The target was L-rhamnose mutarotase from Bacillota.

Target sequence: MNKSNKYAWTWRIKEEYLDEYVRMHENPWPEVLEEHKKAGIRNYSIFQNGNQFFYCFECDDVKAAFDYLSKSEICQKWNSITSKMVEGSFDLSDENTIRPLKEIFYLE

Starting binder sequence: NEEELREKRKELARKVNELAEEVEKESGLSGLVKESFLEAGYSDEERKKAAKELYDLFVELYKDDEDYSFDKYLFMIRINYYPPDDQ

Computed backbone of the complex, before any changes:
């Protein structure tokens, strides 16, 4: 069976960073955008509901994509800024800290 | 599969709390994981050491998971840790 090429997750952003977080994603660094394209990521969308954000992208080989992105200095810098904005720190007993999402429906 | 994932998350959370308590005990800083212990006034070296320990724990707990690569990258972003190539 073919594995799904969609990847989604959700987490919350600290209230004090909401405006900055949205502005950063409305005006992303061009090099960060290019690195994601080089990694093979397509149709990457972020949806907001209050301080909860939902992420979805398509990628044919997510292992290769993340191997590439994990070595990208500009993406590491971007992530070092945004990771401080994520609510819930590392208390992983809170299932809303990081939650991969399961695709339960698809219509071509 | 969701039950296994939930149990792995509980195990990781328990180990995260144990590590956070050890770091706070050694550093003398109070204030638990209400803020990230990686941001609780630790030096960059202490933060990176703690992040490496969390990364190593994640890898050991999840190495046989089919979605490991995706979950691992999300975890690396969350803890702001990117291991050297020879890991």
């Amino acid at each position: 069976m073919n594995k799904s090429n969609k990847y989604a997750w959700t987490w919350r952003i600290k209230e004090e960073y909401l405006d900055e977080y949205v502005r950063m994603h409305e005006n992303p660094w061009p090099e960060v955008l290019e690195e994601h394209k080089k990694a093979g990521i397509r149709n990457y969308s972020i949806f907001q509901n209050g301080n909860q954000f939902f992420y979805c992208f398509e990628c044919d080989d997510v292992k290769a994509a993340f191997d590439y992105l994990s070595k990208s200095e500009i993406c590491q810098k971007w992530n070092s800024i945004t990771s401080k904005m994520v609510e819930g720190s590392f208390d992983l007993s809170d299932e809303n800290t990081i939650r991969p999402l399961k695709e339960i429906f698809y219509l071509e | 599969n969701e039950e296994e994932l939930r149990e792995k998350r509980k195990e990781l959370a328990r180990k995260v709390n144990e590590l956070a308590e050890e770091v706070e005990k050694e550093s003398g800083l109070s204030g638990l994981v209400k803020e990230s212990f990686l941001e609780a006034g630790y030096s960059d070296e202490e933060r990176k050491k703690a992040a490496k320990e969390l990364y190593d724990l994640f890898v050991e707990l999840y190495k046989d998971d089919e979605d490991y690569s995706f979950d691992k990258y999300l975890f690396m972003i969350r803890i702001n840790y990117y291991p050297p190539d020879d890991q």

All structures and binding outcomes here were predicted, and none was checked by experiment.

The first mutant changed binder valine 33 to glutamate and phenylalanine 70 to threonine, and it ranked far better, becoming the parent. Thr70 kept the ring's contacts with target Trp9, Phe66 and Pro100 but gave up Tyr7, Ala8 and Phe57, while Glu33 reached target Ser80. Binder Asp67, Asp71 and Leu74 also gained contacts, so the smaller residue may have let the fourth helix settle.

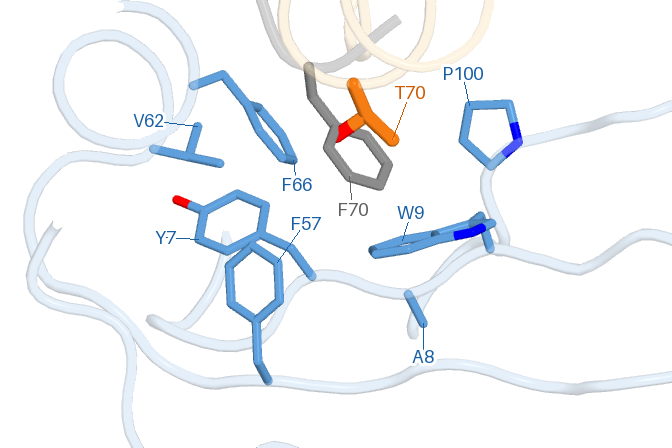
Phenylalanine 70 (gray) to threonine (orange), with target residues including Trp9, Phe66 and Pro100 in blue. In every panel, a dashed line is a polar contact in that particular model; the text counts only contacts that most of the models share.

Alanine 13 to asparagine with isoleucine 77 to serine was predicted to impair binding severely. In the first helix, Asn13 traded target Asp91 for Ser89 and Phe90. Ser77 lost target Trp11 and only grazed Asn79 and Ser83, probably sacrificing useful hydrophobic packing.

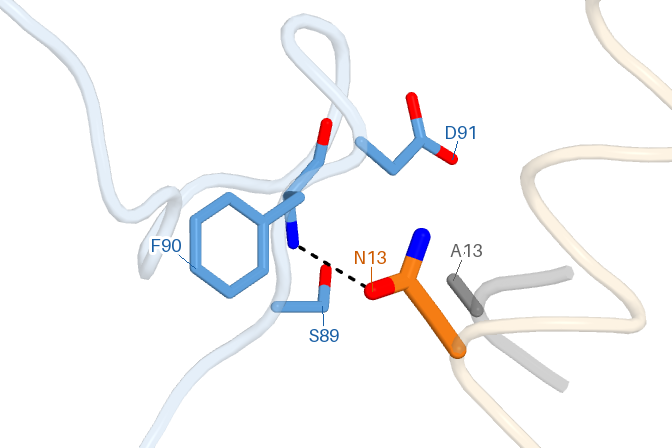
Alanine 13 to asparagine, beside target Ser89, Phe90 and Asp91.

Computed binding went up with alanine 20 to arginine and aspartate 71 to glutamine, and both were carried forward. Neither residue at 20 touched the target consistently, and Gln71 lay against target Pro100 as aspartate had. A neutral amide may have suited that nonpolar ring better.

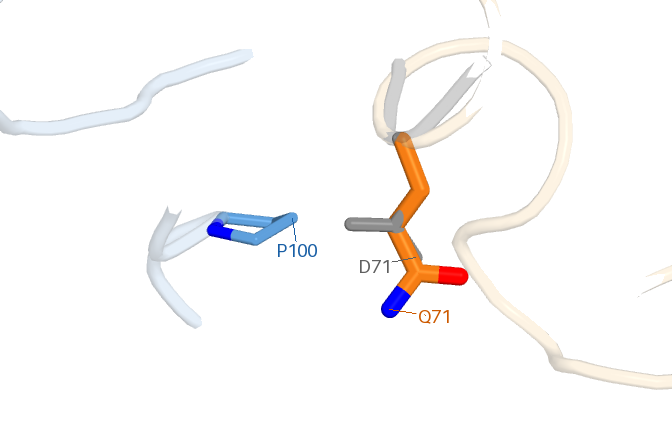
Aspartate 71 to glutamine, beside target Pro100.

Lysine 10 to arginine with threonine 70 to isoleucine ranked far worse. Arg10 formed a salt bridge to target Glu95, but Ile70 left target Phe66 and the binder shifted. Its loop residue Ser30 lost hydrogen bonds to target Lys14 and the Lys84 backbone.

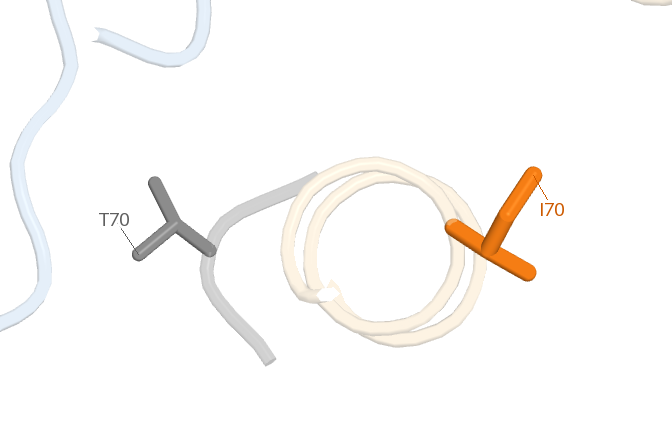
Threonine 70 to isoleucine, with the parent superimposed on the new pose.

Paired instead with arginine 20 to lysine, threonine 70 to isoleucine was again expected to reduce affinity sharply. Position 20 remained without a stable contact, the binder moved, and the same interactions disappeared. That repetition pointed to the shared isoleucine.

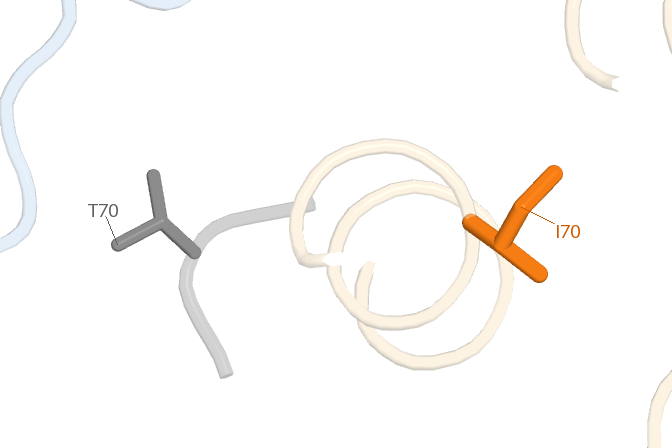
Threonine 70 to isoleucine, with the parent overlaid on this mutant's pose.

Computed binding fell steeply with leucine 74 to glutamine and isoleucine 77 to asparagine. Gln74 lost target Trp9, and Asn77 lost target Trp11 and Ser83 while hydrogen bonding to Asn79. Two polar amides were probably poor cover for the tryptophans on the target's strand.

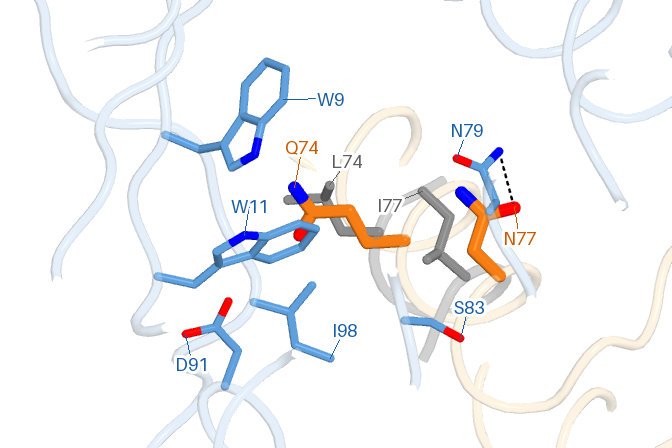
Leucine 74 to glutamine and isoleucine 77 to asparagine, near target Trp9, Trp11 and Asn79.

Serine 30 to lysine with arginine 78 to tyrosine left the ranking about level, so the parent stayed. Lys30 replaced serine's hydrogen bonds with a positive charge near target Lys14. Tyr78 lost target Trp11 but preserved arginine's packing against Val86, Phe90 and Ile98 and its bond to the Gly88 backbone.

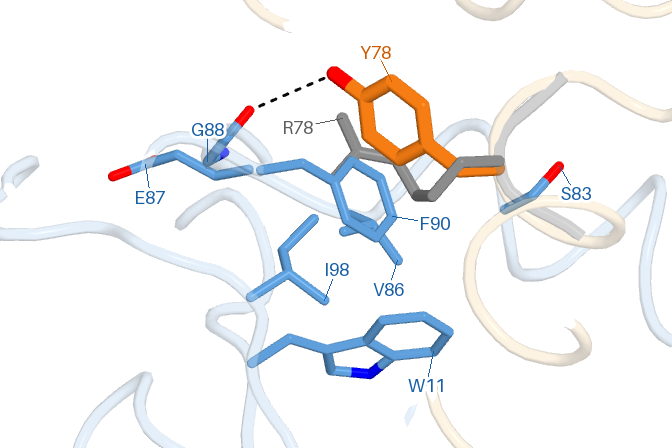
Arginine 78 to tyrosine, among target Trp11, Val86, Gly88, Phe90 and Ile98.

Valine 16 to alanine with leucine 74 to alanine made little difference to predicted binding. Ala16 still touched target Phe90, whereas Ala74 kept Ile98 and lost both tryptophans. New contacts from binder Arg20 and Gln71 to the target loop around Phe90 may have compensated.

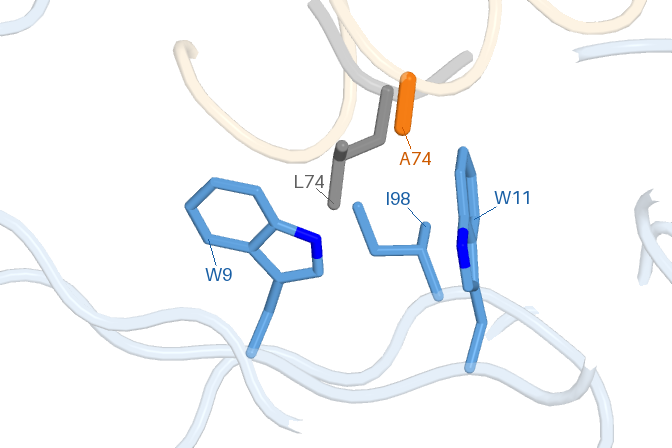
Leucine 74 to alanine, facing target Trp9, Trp11 and Ile98.

Glutamate 33 to threonine with serine 69 to tyrosine also ranked alongside the parent. Thr33 gave up hydrogen bonds to target Ser83 and the Lys84 backbone, suggesting that these were dispensable. Tyr69 rested against target Lys63, as serine had.

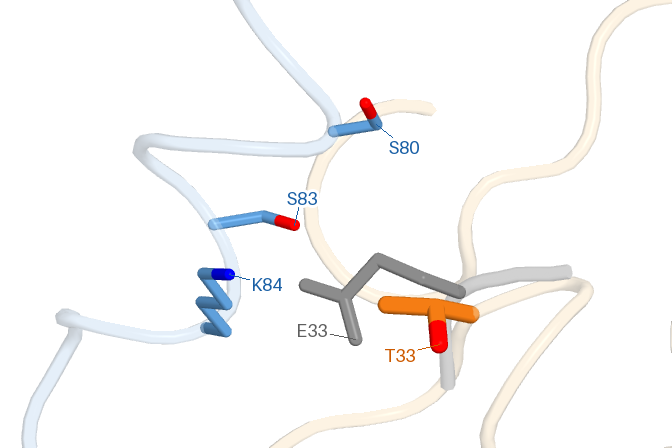
Glutamate 33 to threonine, near target Ser80, Ser83 and Lys84.

Expected affinity held steady with serine 69 to methionine and arginine 78 to leucine. Met69 stayed on target Lys63 although the binder shifted. Leu78 lost target Trp11 and the Gly88 hydrogen bond but still covered Val86, Phe90 and Ile98, so nonpolar packing seemed the main requirement there.

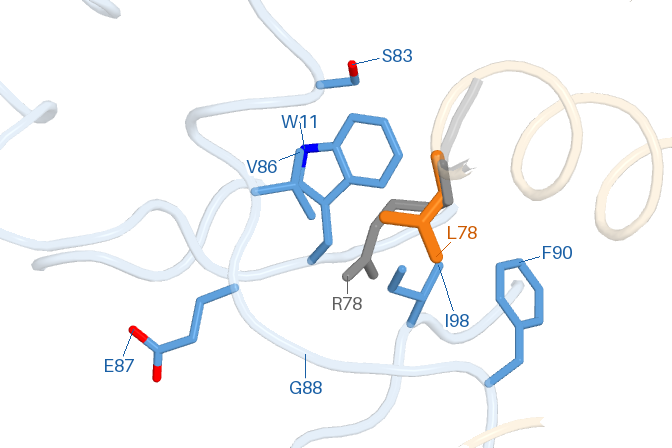
Arginine 78 to leucine, with target Trp11, Val86, Phe90 and Ile98.

Valine 16 to leucine with serine 69 to tyrosine ranked worse. Leu16 remained on target Phe90 and Tyr69 added target Val62, but binder Ser30 lost its hydrogen bonds. Since Tyr69 had been tolerated earlier, extra bulk at 16 was the likelier cause.

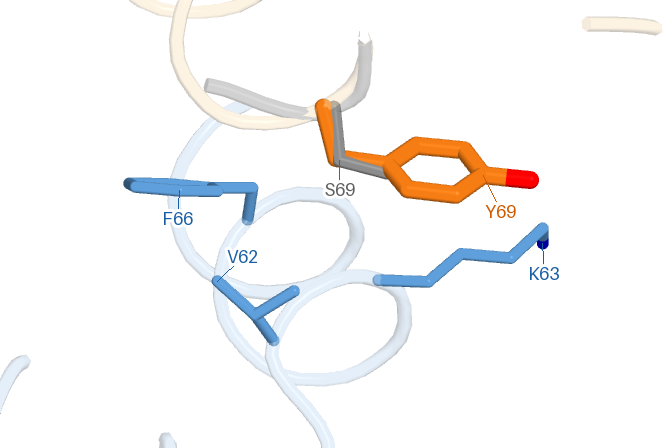
Serine 69 to tyrosine, beside target Val62, Lys63 and Phe66.

Alanine 13 to tyrosine with leucine 74 to valine was predicted to impair binding greatly. Tyr13 spread from target Asp91 onto Phe90 and Leu92, and Val74 kept leucine's partners. However, binder Thr70 left target Phe66, and binder Asp85 lost its salt bridge to target Lys71. The large ring may have disturbed the overall fit.

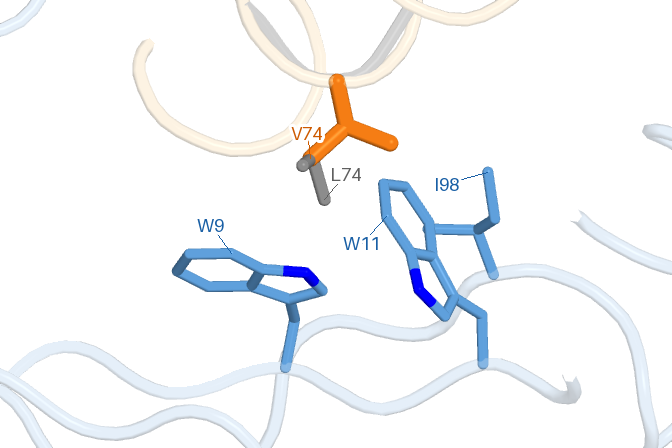
Leucine 74 to valine, against target Trp9, Trp11 and Ile98.

Computed binding went down with threonine 70 to isoleucine and isoleucine 77 to proline. This time Ile70 reached target Tyr7 and Trp9 as well as Phe66, but Pro77 retained only target Asn79. Lacking a backbone amide hydrogen, proline could also have unsettled the helix.

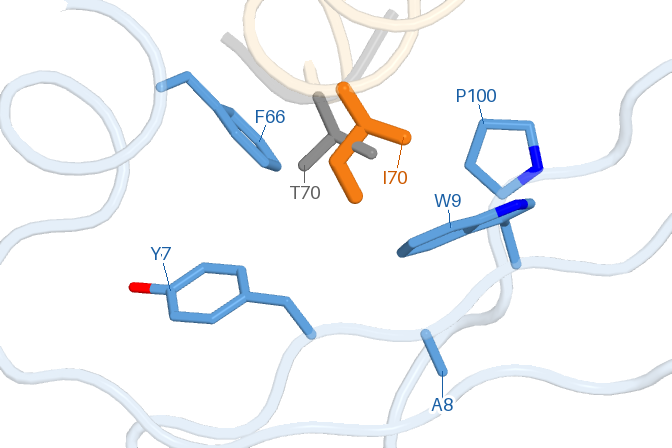
Threonine 70 to isoleucine, near target Tyr7, Trp9 and Phe66.

Tyrosine 73 to phenylalanine with aspartate 85 to glutamine ranked far worse. In the parent, Tyr73 hydrogen bonded to target Asn79 and Asp85 paired with target Lys71. The mutations removed both hydroxyl and charge, but the binder could not be placed reliably, leaving the cause uncertain.

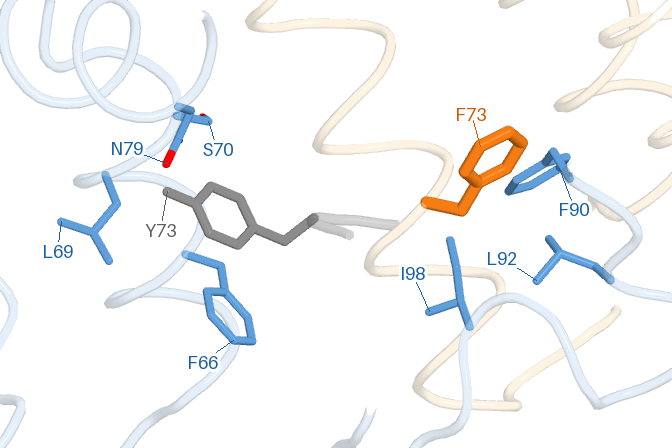
Tyrosine 73 to phenylalanine, superimposed on the parent's pose near target Phe66, Leu69, Ser70 and Asn79.

Phenylalanine 37 to tryptophan with arginine 78 to tyrosine was expected to enhance affinity, and this mutant became the parent. Tyr78 exchanged target Trp11 for Ser89, while binder Asn17 and Arg20 gained hydrogen bonds to target Ser89 and the Val86 backbone, respectively. Position 37, in the second helix, had no lasting target contact before or after, so any contribution was presumably indirect.

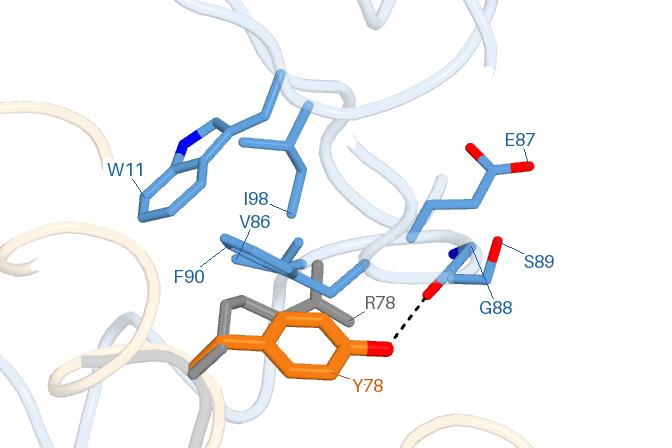
Arginine 78 to tyrosine, beside target Val86, Gly88, Ser89, Phe90 and Ile98.

Glutamate 33 to threonine with tyrosine 78 to phenylalanine left computed binding essentially unchanged. Position 33 only brushed the target either way. Phe78 lost target Ser89 and the Gly88 bond but kept the hydrophobic contacts, again suggesting that packing mattered most.

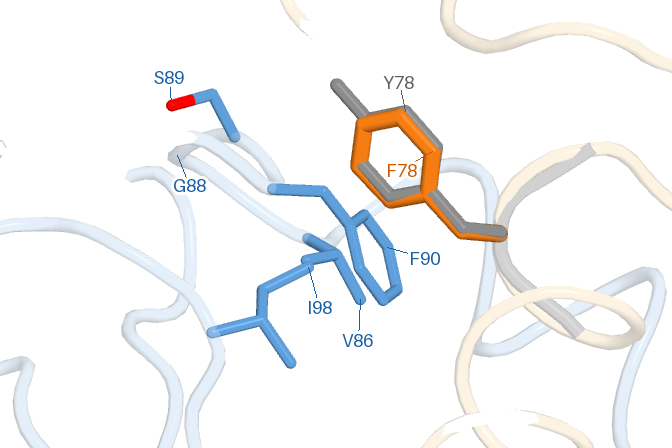
Tyrosine 78 to phenylalanine, among target Val86, Gly88, Phe90 and Ile98.

A large drop in affinity was predicted for glycine 31 to glutamine with leucine 74 to phenylalanine. Both positions kept their partners, but binder Ser30 lost target Lys14 and Tyr17, and binder Arg20 lost its bond to target Gly88. The loop may have needed glycine's flexibility, or the ring may have crowded the tryptophans.

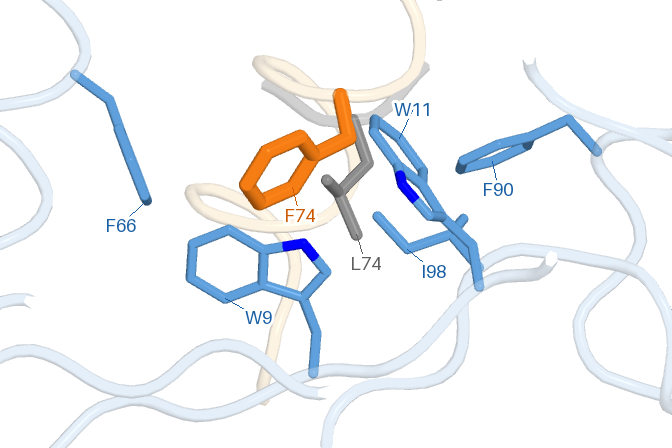
Leucine 74 to phenylalanine, facing target Trp9, Trp11 and Ile98.

Glutamate 24 to leucine with asparagine 80 to serine ranked far worse. Leu24 touched target Lys84 in place of the salt bridge to Lys14, while binder position 80 stayed peripheral. The binder shifted, and its Asn17 and Ser30 lost hydrogen bonds. Glu24 had perhaps offset the repulsion between binder Arg20 and target Lys14.

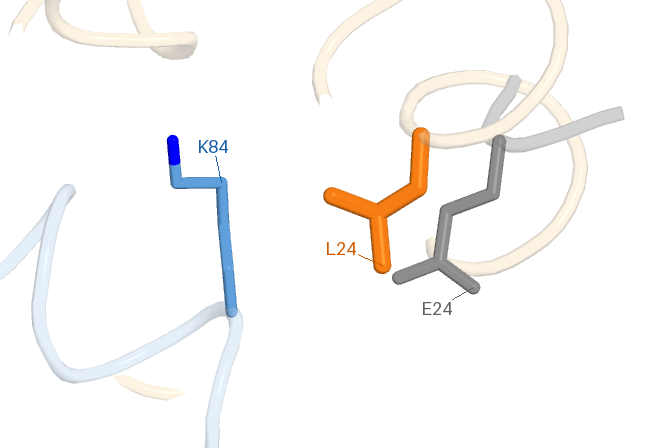
Glutamate 24 to leucine near target Lys84, with the parent overlaid on the new pose.

The best design overall was the parent carrying Arg20, Glu33, Trp37, Thr70, Gln71 and Tyr78. It ranked far better than the start, and its interface was predicted with confidence.

Final binder sequence: NEEELREKRKELARKVNELREEVEKESGLSGLEKESWLEAGYSDEERKKAAKELYDLFVELYKDDEDYSTQKYLFMIYINYYPPDDQ

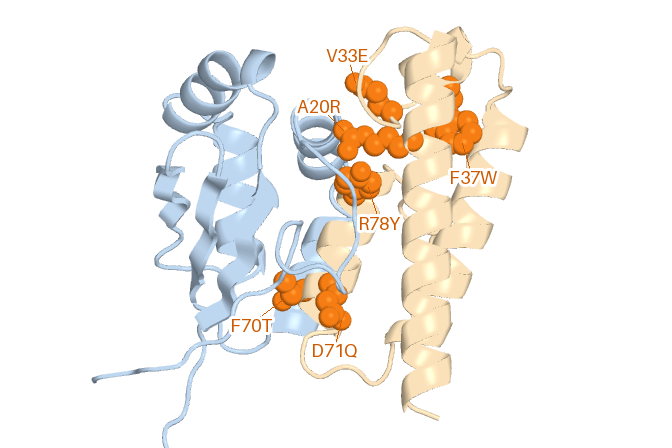
The final complex, with the target pale blue, the binder pale orange and side chains differing from the start as orange spheres.

Because mutations came in pairs, preferences at single positions remained inferences. The predictions favored an interface built on the binder's fourth helix: a small threonine at 70 against target Phe66 and Pro100, Tyr73 bonded to target Asn79, and aliphatic Leu74 and Ile77 over the target's tryptophans, although alanine at 74 was tolerated. Position 78 needed nonpolar surface for target Val86, Phe90 and Ile98, which rings, leucine or arginine's long chain could supply.

Around that core, the models favored binder Asn17 and Arg20 bonding to the target loop from Val86 to Phe90, and an acidic Glu24 with a small, polar Ser30 engaging target Lys14. Binder positions 33 and 69 appeared permissive. The changes to avoid, as far as the predictions went, were larger residues at 13, 16 or 31, isoleucine at 70, glutamine or phenylalanine at 74, polar residues or proline at 77, loss of the charge at 24, and joint removal of the Tyr73 hydroxyl and Asp85 charge.